User: The target is a dUTPase-like domain-containing protein from Paenibacillus.

Target sequence: MSVFRLEAAPYTKVDSRYIESVDLTVSNIGAEPYEMLIHGYKPEGVFHVGLIHVPVGAVMSIPGLMTQYSSFGLLLVTNYHTFHTTGITAHVKNHGAVVAVFTQEDFTRMH

Starting nanobody, numbered sequentially: QVQLQESGGGLVQAGGSLRLSCAASGSSVIIILGGWYRQAPGKQRELVAHSFEDIEGQYADSVKGRFTISRDNAKNTVYLQMNSLKPEDTAVYYCNAFILDERSRFPQYWGQGTQVTVSS

Structure prediction before any mutation:
């Protein structure tokens, strides 16, 4: 199991004051398919729970995760060890424009 | 085969408390994301709370400050402590979990539901 976490808050590296929504892209550069549980949370409640199947060589898009300028967390959990085989890109947007791009290196690995 | 078993529902007066439990059966299972939904008559099922590992629980606005989700990983059990209950909390409460099973997959499970009735 691999766990990747991105957290946003006001006046931090991932500055929630400028983030209306997030588009995620997940890529599998490994040799085996995996499943990914995606959990998005903010103080107002849970804004996303989803399970995706990621085939070998696939690039999966999860667009339009509405964070609405609140602090938020994104948890991405894979069903086996995929640290070296999971690519993550998060495009954070304000008024439809991408204002920053975060990658797997910007996520905290918890497992 | 994994099953979720809910317990702890019942009839309680307004201002009272109940503690719901949701136990996952089966060996070598790990609850990854566990939570509670509720459904009142004539309404859609709504999220109440979710818990993931060591991260603080996430709650619907209507229950914040009154409900607390917790877990006991040794027992594969998720709890919902419900304090200061209101008639509006009357619903069937369902446990929901994504579980890492012995085949290294993330199946989602639902419990059968437990009735909570809060009298005024």
């Amino acid at each position: 199991m691999s766990v990747f976490r991105l957290e946003a808050a006001p006046y931090t590296k991932v500055d929630s004051r400028y983030i209306e929504s997030v588009d995620l892209t997940v890529s599998n550069i490994g040799a085996e398919p995996y499943e990914m549980l995606i959990h998005g949370y903010k103080p107002e409640g849970v804004f996303h729970v989803g399970l995706i199947h990621v085939p070998v060589g696939a690039v999966m898009s999860i667009p339009g995760l509405m964070t609405q300028y609140s602090s938020f967390g994104l948890l991405l959990v894979t069903n086996y060890h995929t640290f070296h085989t999971t690519g993550i890109t998060a495009h954070v947007k304000n008024h439809g424009a991408v204002v920053a791009v975060f990658t797997q290196e910007d996520f905290t690995r918890m497992h | 085969q994994v099953q979720l078993q809910e317990s702890g529902g019942g009839l309680v007066q307004a201002g009272g408390s109940l503690r719901l439990s949701c136990a996952a059966s089966g060996s070598s299972v790990i609850i990854i994301l566990g939570g509670w939904y509720r459904q009142a008559p004539g309404k859609q099922r709504e999220l109440v709370a979710h818990s993931f590992e060591d991260i603080e629980g996430q709650y619907a606005d209507s229950v914040k400050g009154r409900f607390t989700i917790s877990r006991d990983n040794a027992k594969n059990t998720v709890y919902l402590q419900m304090n200061s209950l209101k008639p509006e909390d009357t619903a069937v409460y369902y446990c929901n979990a994504f579980i890492l099973d012995e085949r290294s997959r993330f199946p989602q499970y639902w419990g059968q539901g437990t009735q909570v009735t809060v009298s005024s």

Advisor: All structures and outcomes here are predicted, and none is measured.

User: What does F98L+R105K do in the binder's CDR3?

Advisor: F98 rests on target L37, V49 and L51, while R105 only grazes target E35 and N79. The variant is predicted to bind worse than the start, which remains the current lead. No reliable pose emerges. Leucine may cover that hydrophobic patch less well than a ring, but the two mutations cannot be separated.

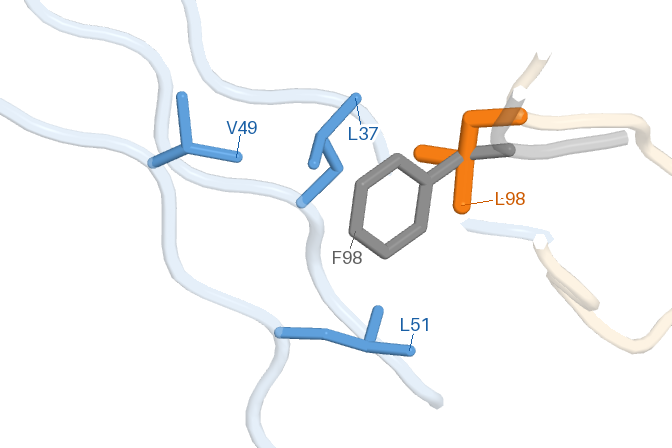
Binder F98L beside target L37, V49 and L51, with the old side chain gray, the new one orange and target residues blue. In every panel, a dashed line is a polar contact in that particular model; a bond that most other predictions lack is treated as absent in the text.

User: And Y59R+F98L?

Advisor: Y59, in CDR2, brushes target E44 and G45, and F98 covers the same hydrophobic patch. Predicted binding is again worse, with no dependable pose. The shared F98L is the natural suspect, although it never appears alone.

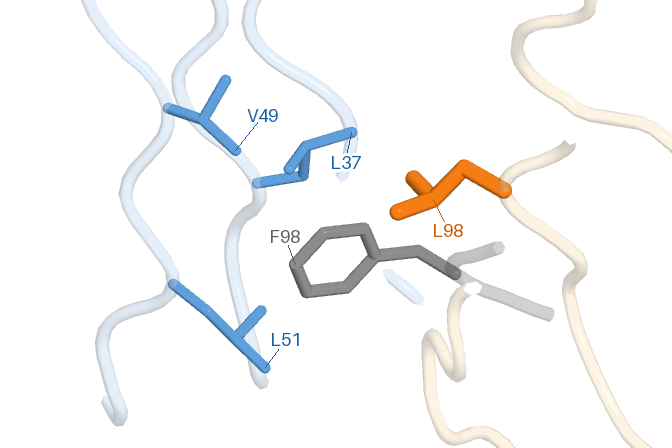
Binder F98L with target L37, V49 and L51.

User: What about I32T+Q58I?

Advisor: I32 in CDR1 touches target M1, and Q58 in CDR2 lies against target Y41. This pair is predicted to bind worse than the start. Its placement is too uncertain for contacts to explain why, though threonine may be too polar beside methionine.

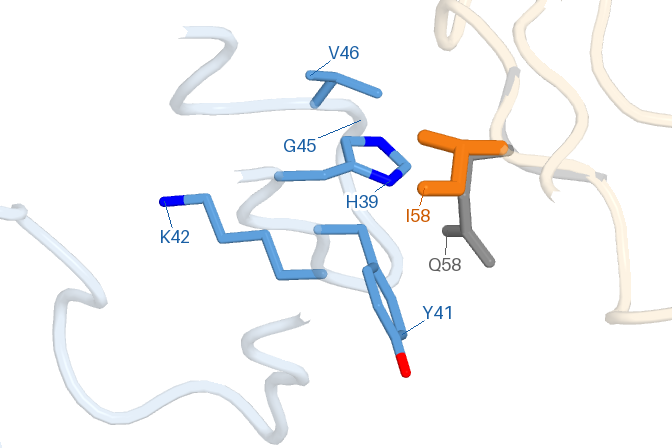
Binder Q58I, overlaid on the starting pose, near target H39, Y41, K42, G45 and V46.

User: How does I32V+S104N fare?

Advisor: I32 meets target M1, and the backbone of S104 in CDR3 hydrogen-bonds to target N79. The variant is predicted to bind better and becomes the current lead. Both contacts survive, N104 also reaches target Y80, and binder E53 settles against target H111. The longer asparagine may add useful packing on the target loop, though valine could also contribute.

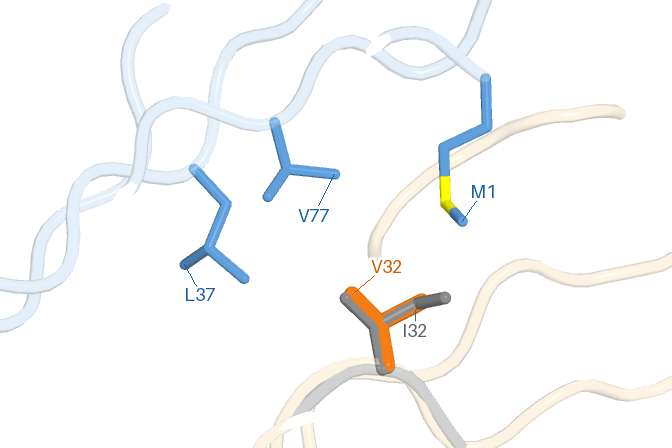
Binder I32V among target M1, L37 and V77.

User: What happens on adding D54G+F106L?

Advisor: D54 in CDR2 has no lasting contact. F106 in CDR3 lies across target L37, L51, V77, T78 and N79, with a backbone hydrogen bond to target E35. Predicted binding is better, so both mutations carry forward.

L106 keeps that bond but packs only against target L51 and N79, and G54 skims target R5. Binder V32 gains target V77, while binder E53 loses target H111. A smaller side chain or a more flexible CDR2 may let the binder seat more comfortably.

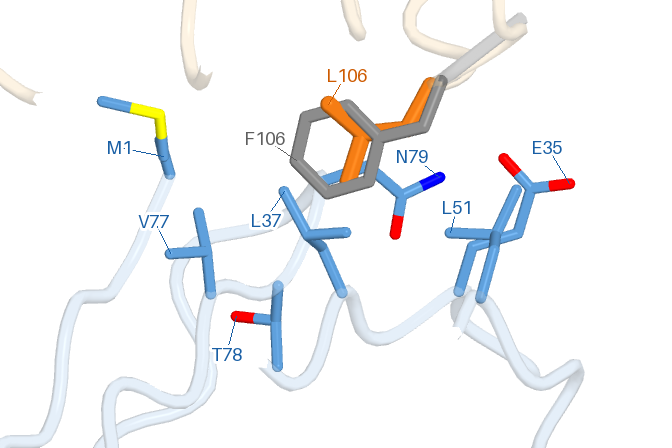
Binder F106L with target M1, E35, L37, L51, V77, T78 and N79.

User: And N104E+L106F?

Advisor: In the current lead, N104 hydrogen-bonds to target N79 through both backbone and side chain and leans on target Y80. L106 contacts target E35, L51 and N79. The variant is predicted to bind far worse.

E104 loses the side-chain bond. F106 recovers its broad contacts, but binder V32 leaves target V77 and binder I55 leaves target M110. The new charge may be poorly accommodated, or the ring may shift its neighbors.

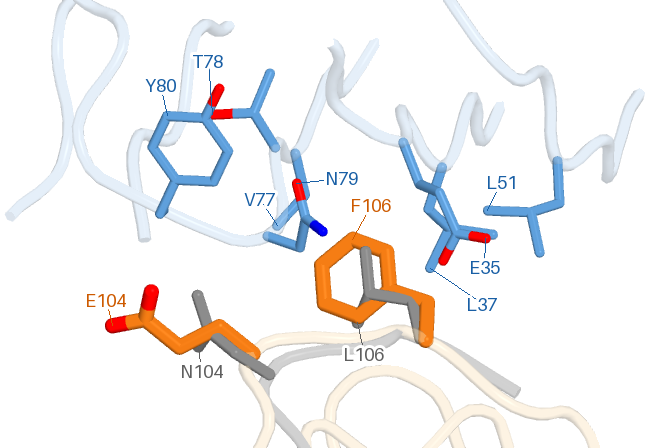
Binder N104E+L106F with target E35, L37, L51, V77, T78, N79 and Y80.

User: What does G57P+P107A do?

Advisor: Neither G57 in CDR2 nor P107 in CDR3 touches the target consistently. The pair is predicted to bind far better and becomes the current lead.

P57 still has no stable contact, and A107 only grazes target L51. Binder L100 picks up target M1, while L106 loses its backbone bond to target E35. These contacts hardly explain so large a gain. Proline restricts the backbone, so a stiffer CDR2 or a freer CDR3 is a possible cause.

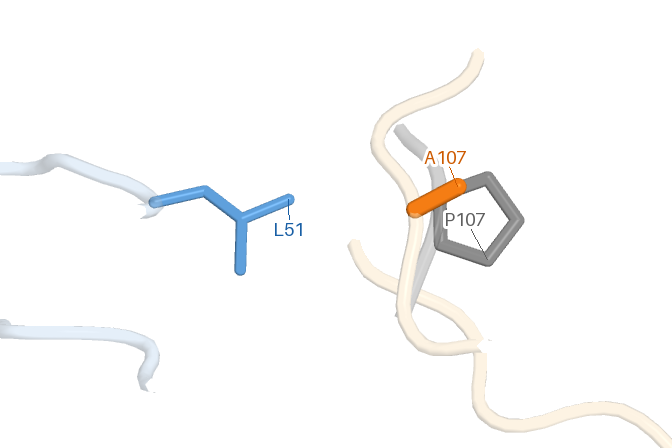
Binder P107A beside target L51.

User: How about H50Q+F98I?

Advisor: H50 in CDR2 sits against target H39 and V46, and F98 spans target L37, V49 and L51. Binding is predicted to be far worse. Q50 trades its packing for a hydrogen bond to target H39, I98 misses target V49, and L106 regains its bond to target E35. The hydrogen bonds apparently cannot replace the surface the rings cover.

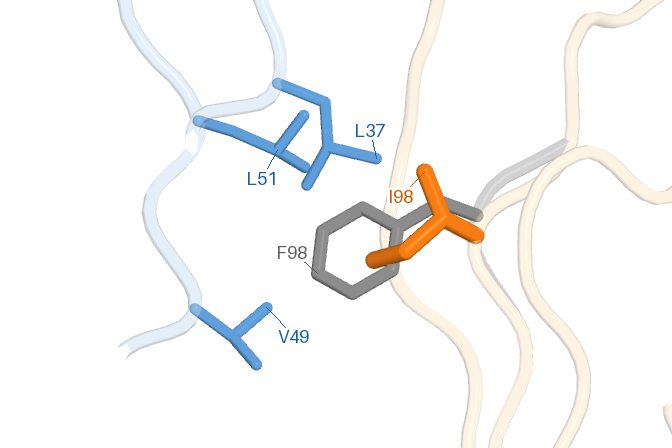
Binder F98I facing target L37, V49 and L51.

User: And I55V+E102S?

Advisor: I55 in CDR2 nestles among target R5, Y41, L75 and M110, while E102 in CDR3 has no regular partner. Predicted binding is about the same, and the current lead stays. V55 retains only target Y41 and L75, and binder L33 loses target V49. A smaller branched hydrophobic residue seems adequate at 55.

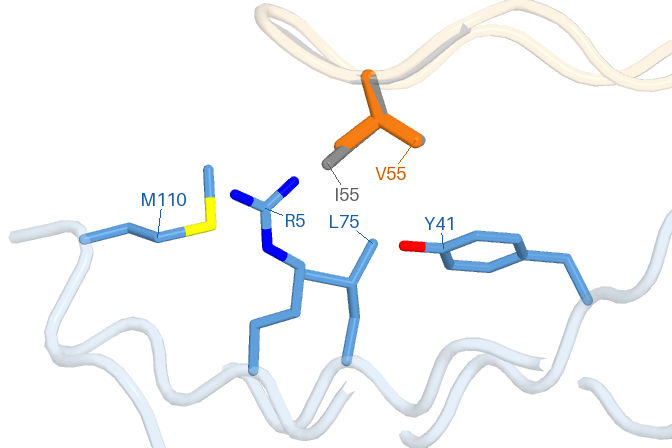
Binder I55V among target R5, Y41, L75 and M110.

User: What follows from L100Y+L106R?

Advisor: In CDR3, L100 touches target M1 and N79, and L106 touches target E35 and L51. This variant is predicted to bind far worse, and no trustworthy pose is available. Arginine could in principle pair with target E35, but larger, more polar side chains may fit poorly where these leucines sit.

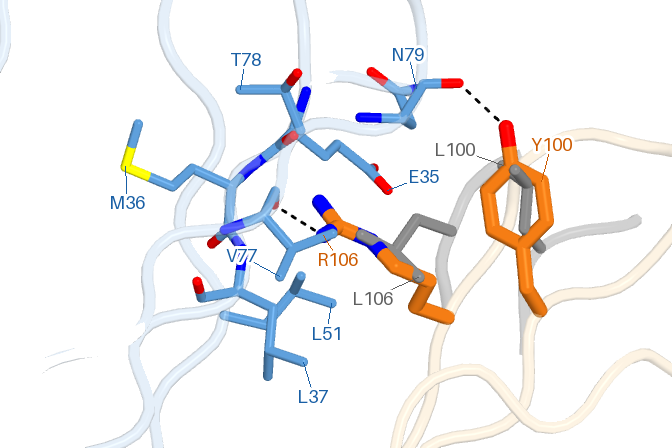
Binder L100Y+L106R with target E35, M36, L37, L51, V77, T78 and N79.

User: What about L33F+I55V?

Advisor: L33 in CDR1 meets target L37, H39 and V49, and I55 meets target R5, Y41, L75 and M110. The prediction is far worse binding. F33 keeps only target H39, and V55 only target Y41. Since I55V is tolerated alongside E102S, suspicion falls on the shape of F33, though the combination could matter.

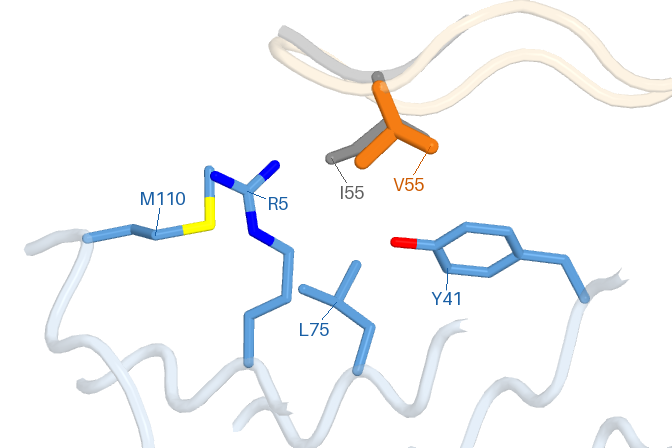
Binder I55V with target R5, Y41, L75 and M110.

User: And L33W+I55G?

Advisor: L33 and I55 start from those same contacts on the target. The variant is predicted to bind worse. W33 hydrogen-bonds to target H39 and packs against H39 and V49, leaving target L37 to binder V32. G55 merely brushes target R5.

Binder F52 shifts from target V3 and V77 to H39 and Y41, and binder Q58 loses target V46. Adding bulk at one site while removing it at another seems to rearrange the packing unfavorably.

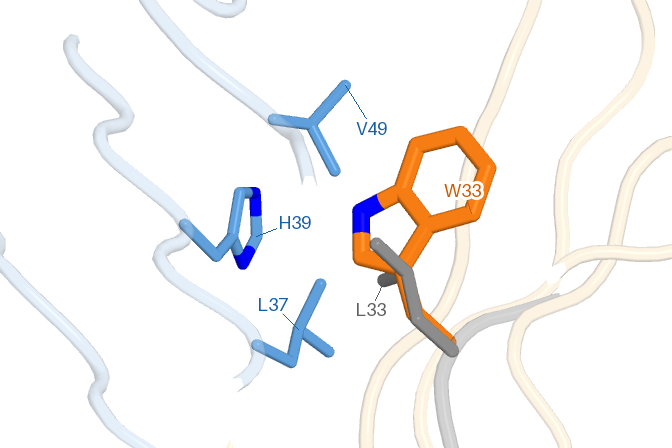
Binder L33W beside target L37, H39 and V49.

User: How does Y59L+A107Q compare?

Advisor: Y59 now has no persistent contact, and A107 skims target L51. Predicted binding is essentially unchanged, so neither mutation is kept. L59 and Q107 are just as peripheral, which probably explains the tolerance.

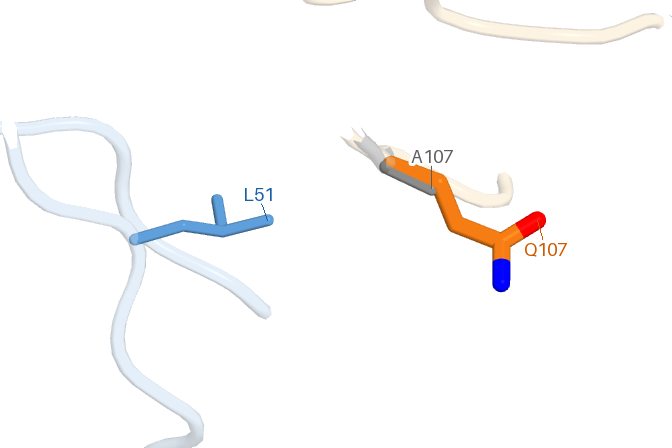
Binder A107Q near target L51.

User: What does I55E+N104Q do?

Advisor: I55 lies among target R5, Y41, L75 and M110, while N104 engages target N79 and Y80. The pair is predicted to bind worse. E55 forms a salt bridge with target R5 but gives up its packing and approaches the negative target E7.

Q104 keeps both partners and adds a bond to the backbone of target N79, while binder H50 loses target V46. Lost packing and charge repulsion plausibly outweigh the new polar contacts.

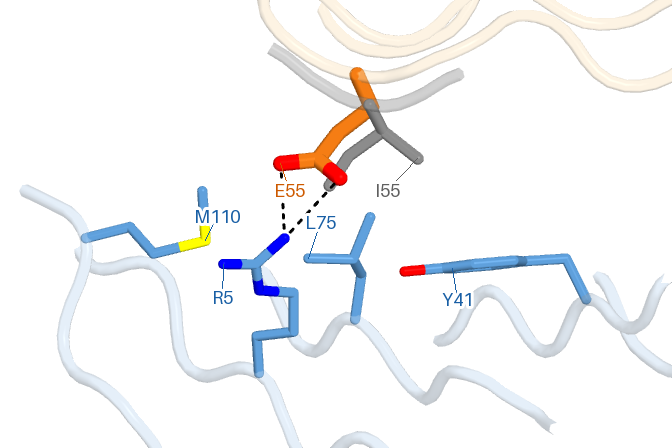
Binder I55E among target R5, Y41, L75 and M110.

User: And L33V+F98H?

Advisor: Between them, L33 and F98 cover target L37, H39, V49 and L51. Far worse binding is predicted. V33 scarcely reaches target L37 and H39, H98 retains only target L37, and binder F52 loses target V77. A shorter side chain and a more polar ring probably leave this largely hydrophobic patch poorly covered.

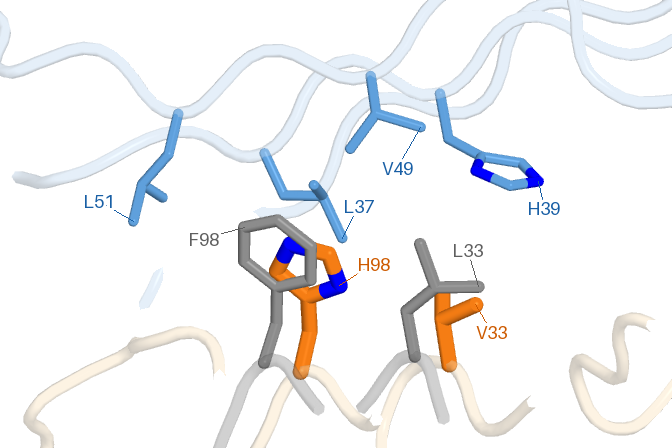
Binder L33V+F98H facing target L37, H39, V49 and L51.

User: What about I55W+Q58F?

Advisor: I55 contacts target R5, Y41, L75 and M110, and Q58 rests on target Y41 and V46. The variant is predicted to bind far worse. W55 keeps only target R5 and M110, and F58 only target Y41. Binder L33 also loses target V49, and binder H50 loses target V46. The large rings may prop the surfaces apart.

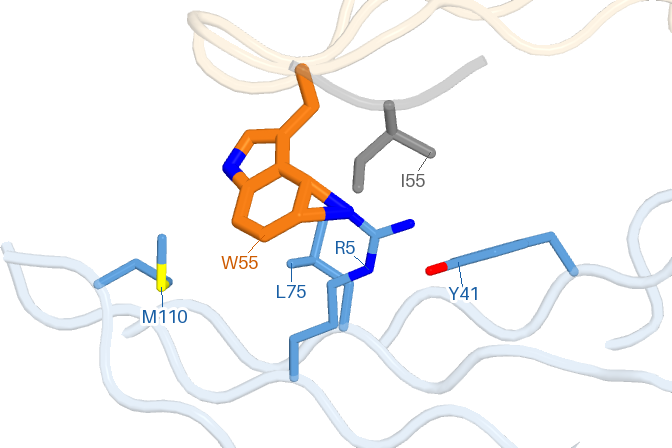
Binder I55W with target R5, Y41, L75 and M110.

User: Which design is best overall, and what does this target want?

Advisor: The best carries I32V+D54G+G57P+S104N+F106L+P107A and is predicted to bind far better than the start.

Final sequence: QVQLQESGGGLVQAGGSLRLSCAASGSSVIIVLGGWYRQAPGKQRELVAHSFEGIEPQYADSVKGRFTISRDNAKNTVYLQMNSLKPEDTAVYYCNAFILDERNRLAQYWGQGTQVTVSS

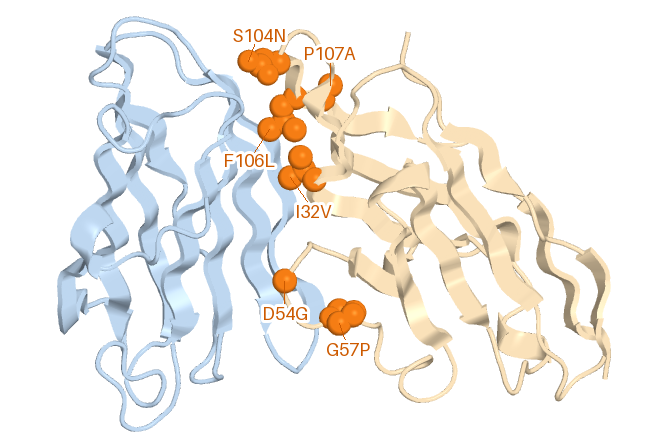
The final complex, with the target pale blue, the binder pale orange and side chains that differ from the start as orange spheres.

The predictions favor closely fitted hydrophobic cover of the target's strands: binder L33 and F98 over target L37 and V49, binder F52 on target V3, L75 and V77, and a medium branched residue at binder 55 against target Y41 and L75. Compact binder V32 and L106 meet target V77 and L51, respectively.

Around these, binder L47, H50 and Q58 gather on target V46, and binder K64 bonds to the backbone of target P43. Binder L100 meets target M1, and neutral binder N104 engages target N79 and Y80. The binder's P57 and A107 are favored together, perhaps for loop shape.

Because mutations come in pairs, individual effects remain inferred. The predictions argue against resizing binder L33, replacing F98, putting glycine, glutamate or tryptophan at 55, adding charge at 104 or 106, and trading broad packing for an isolated polar bond.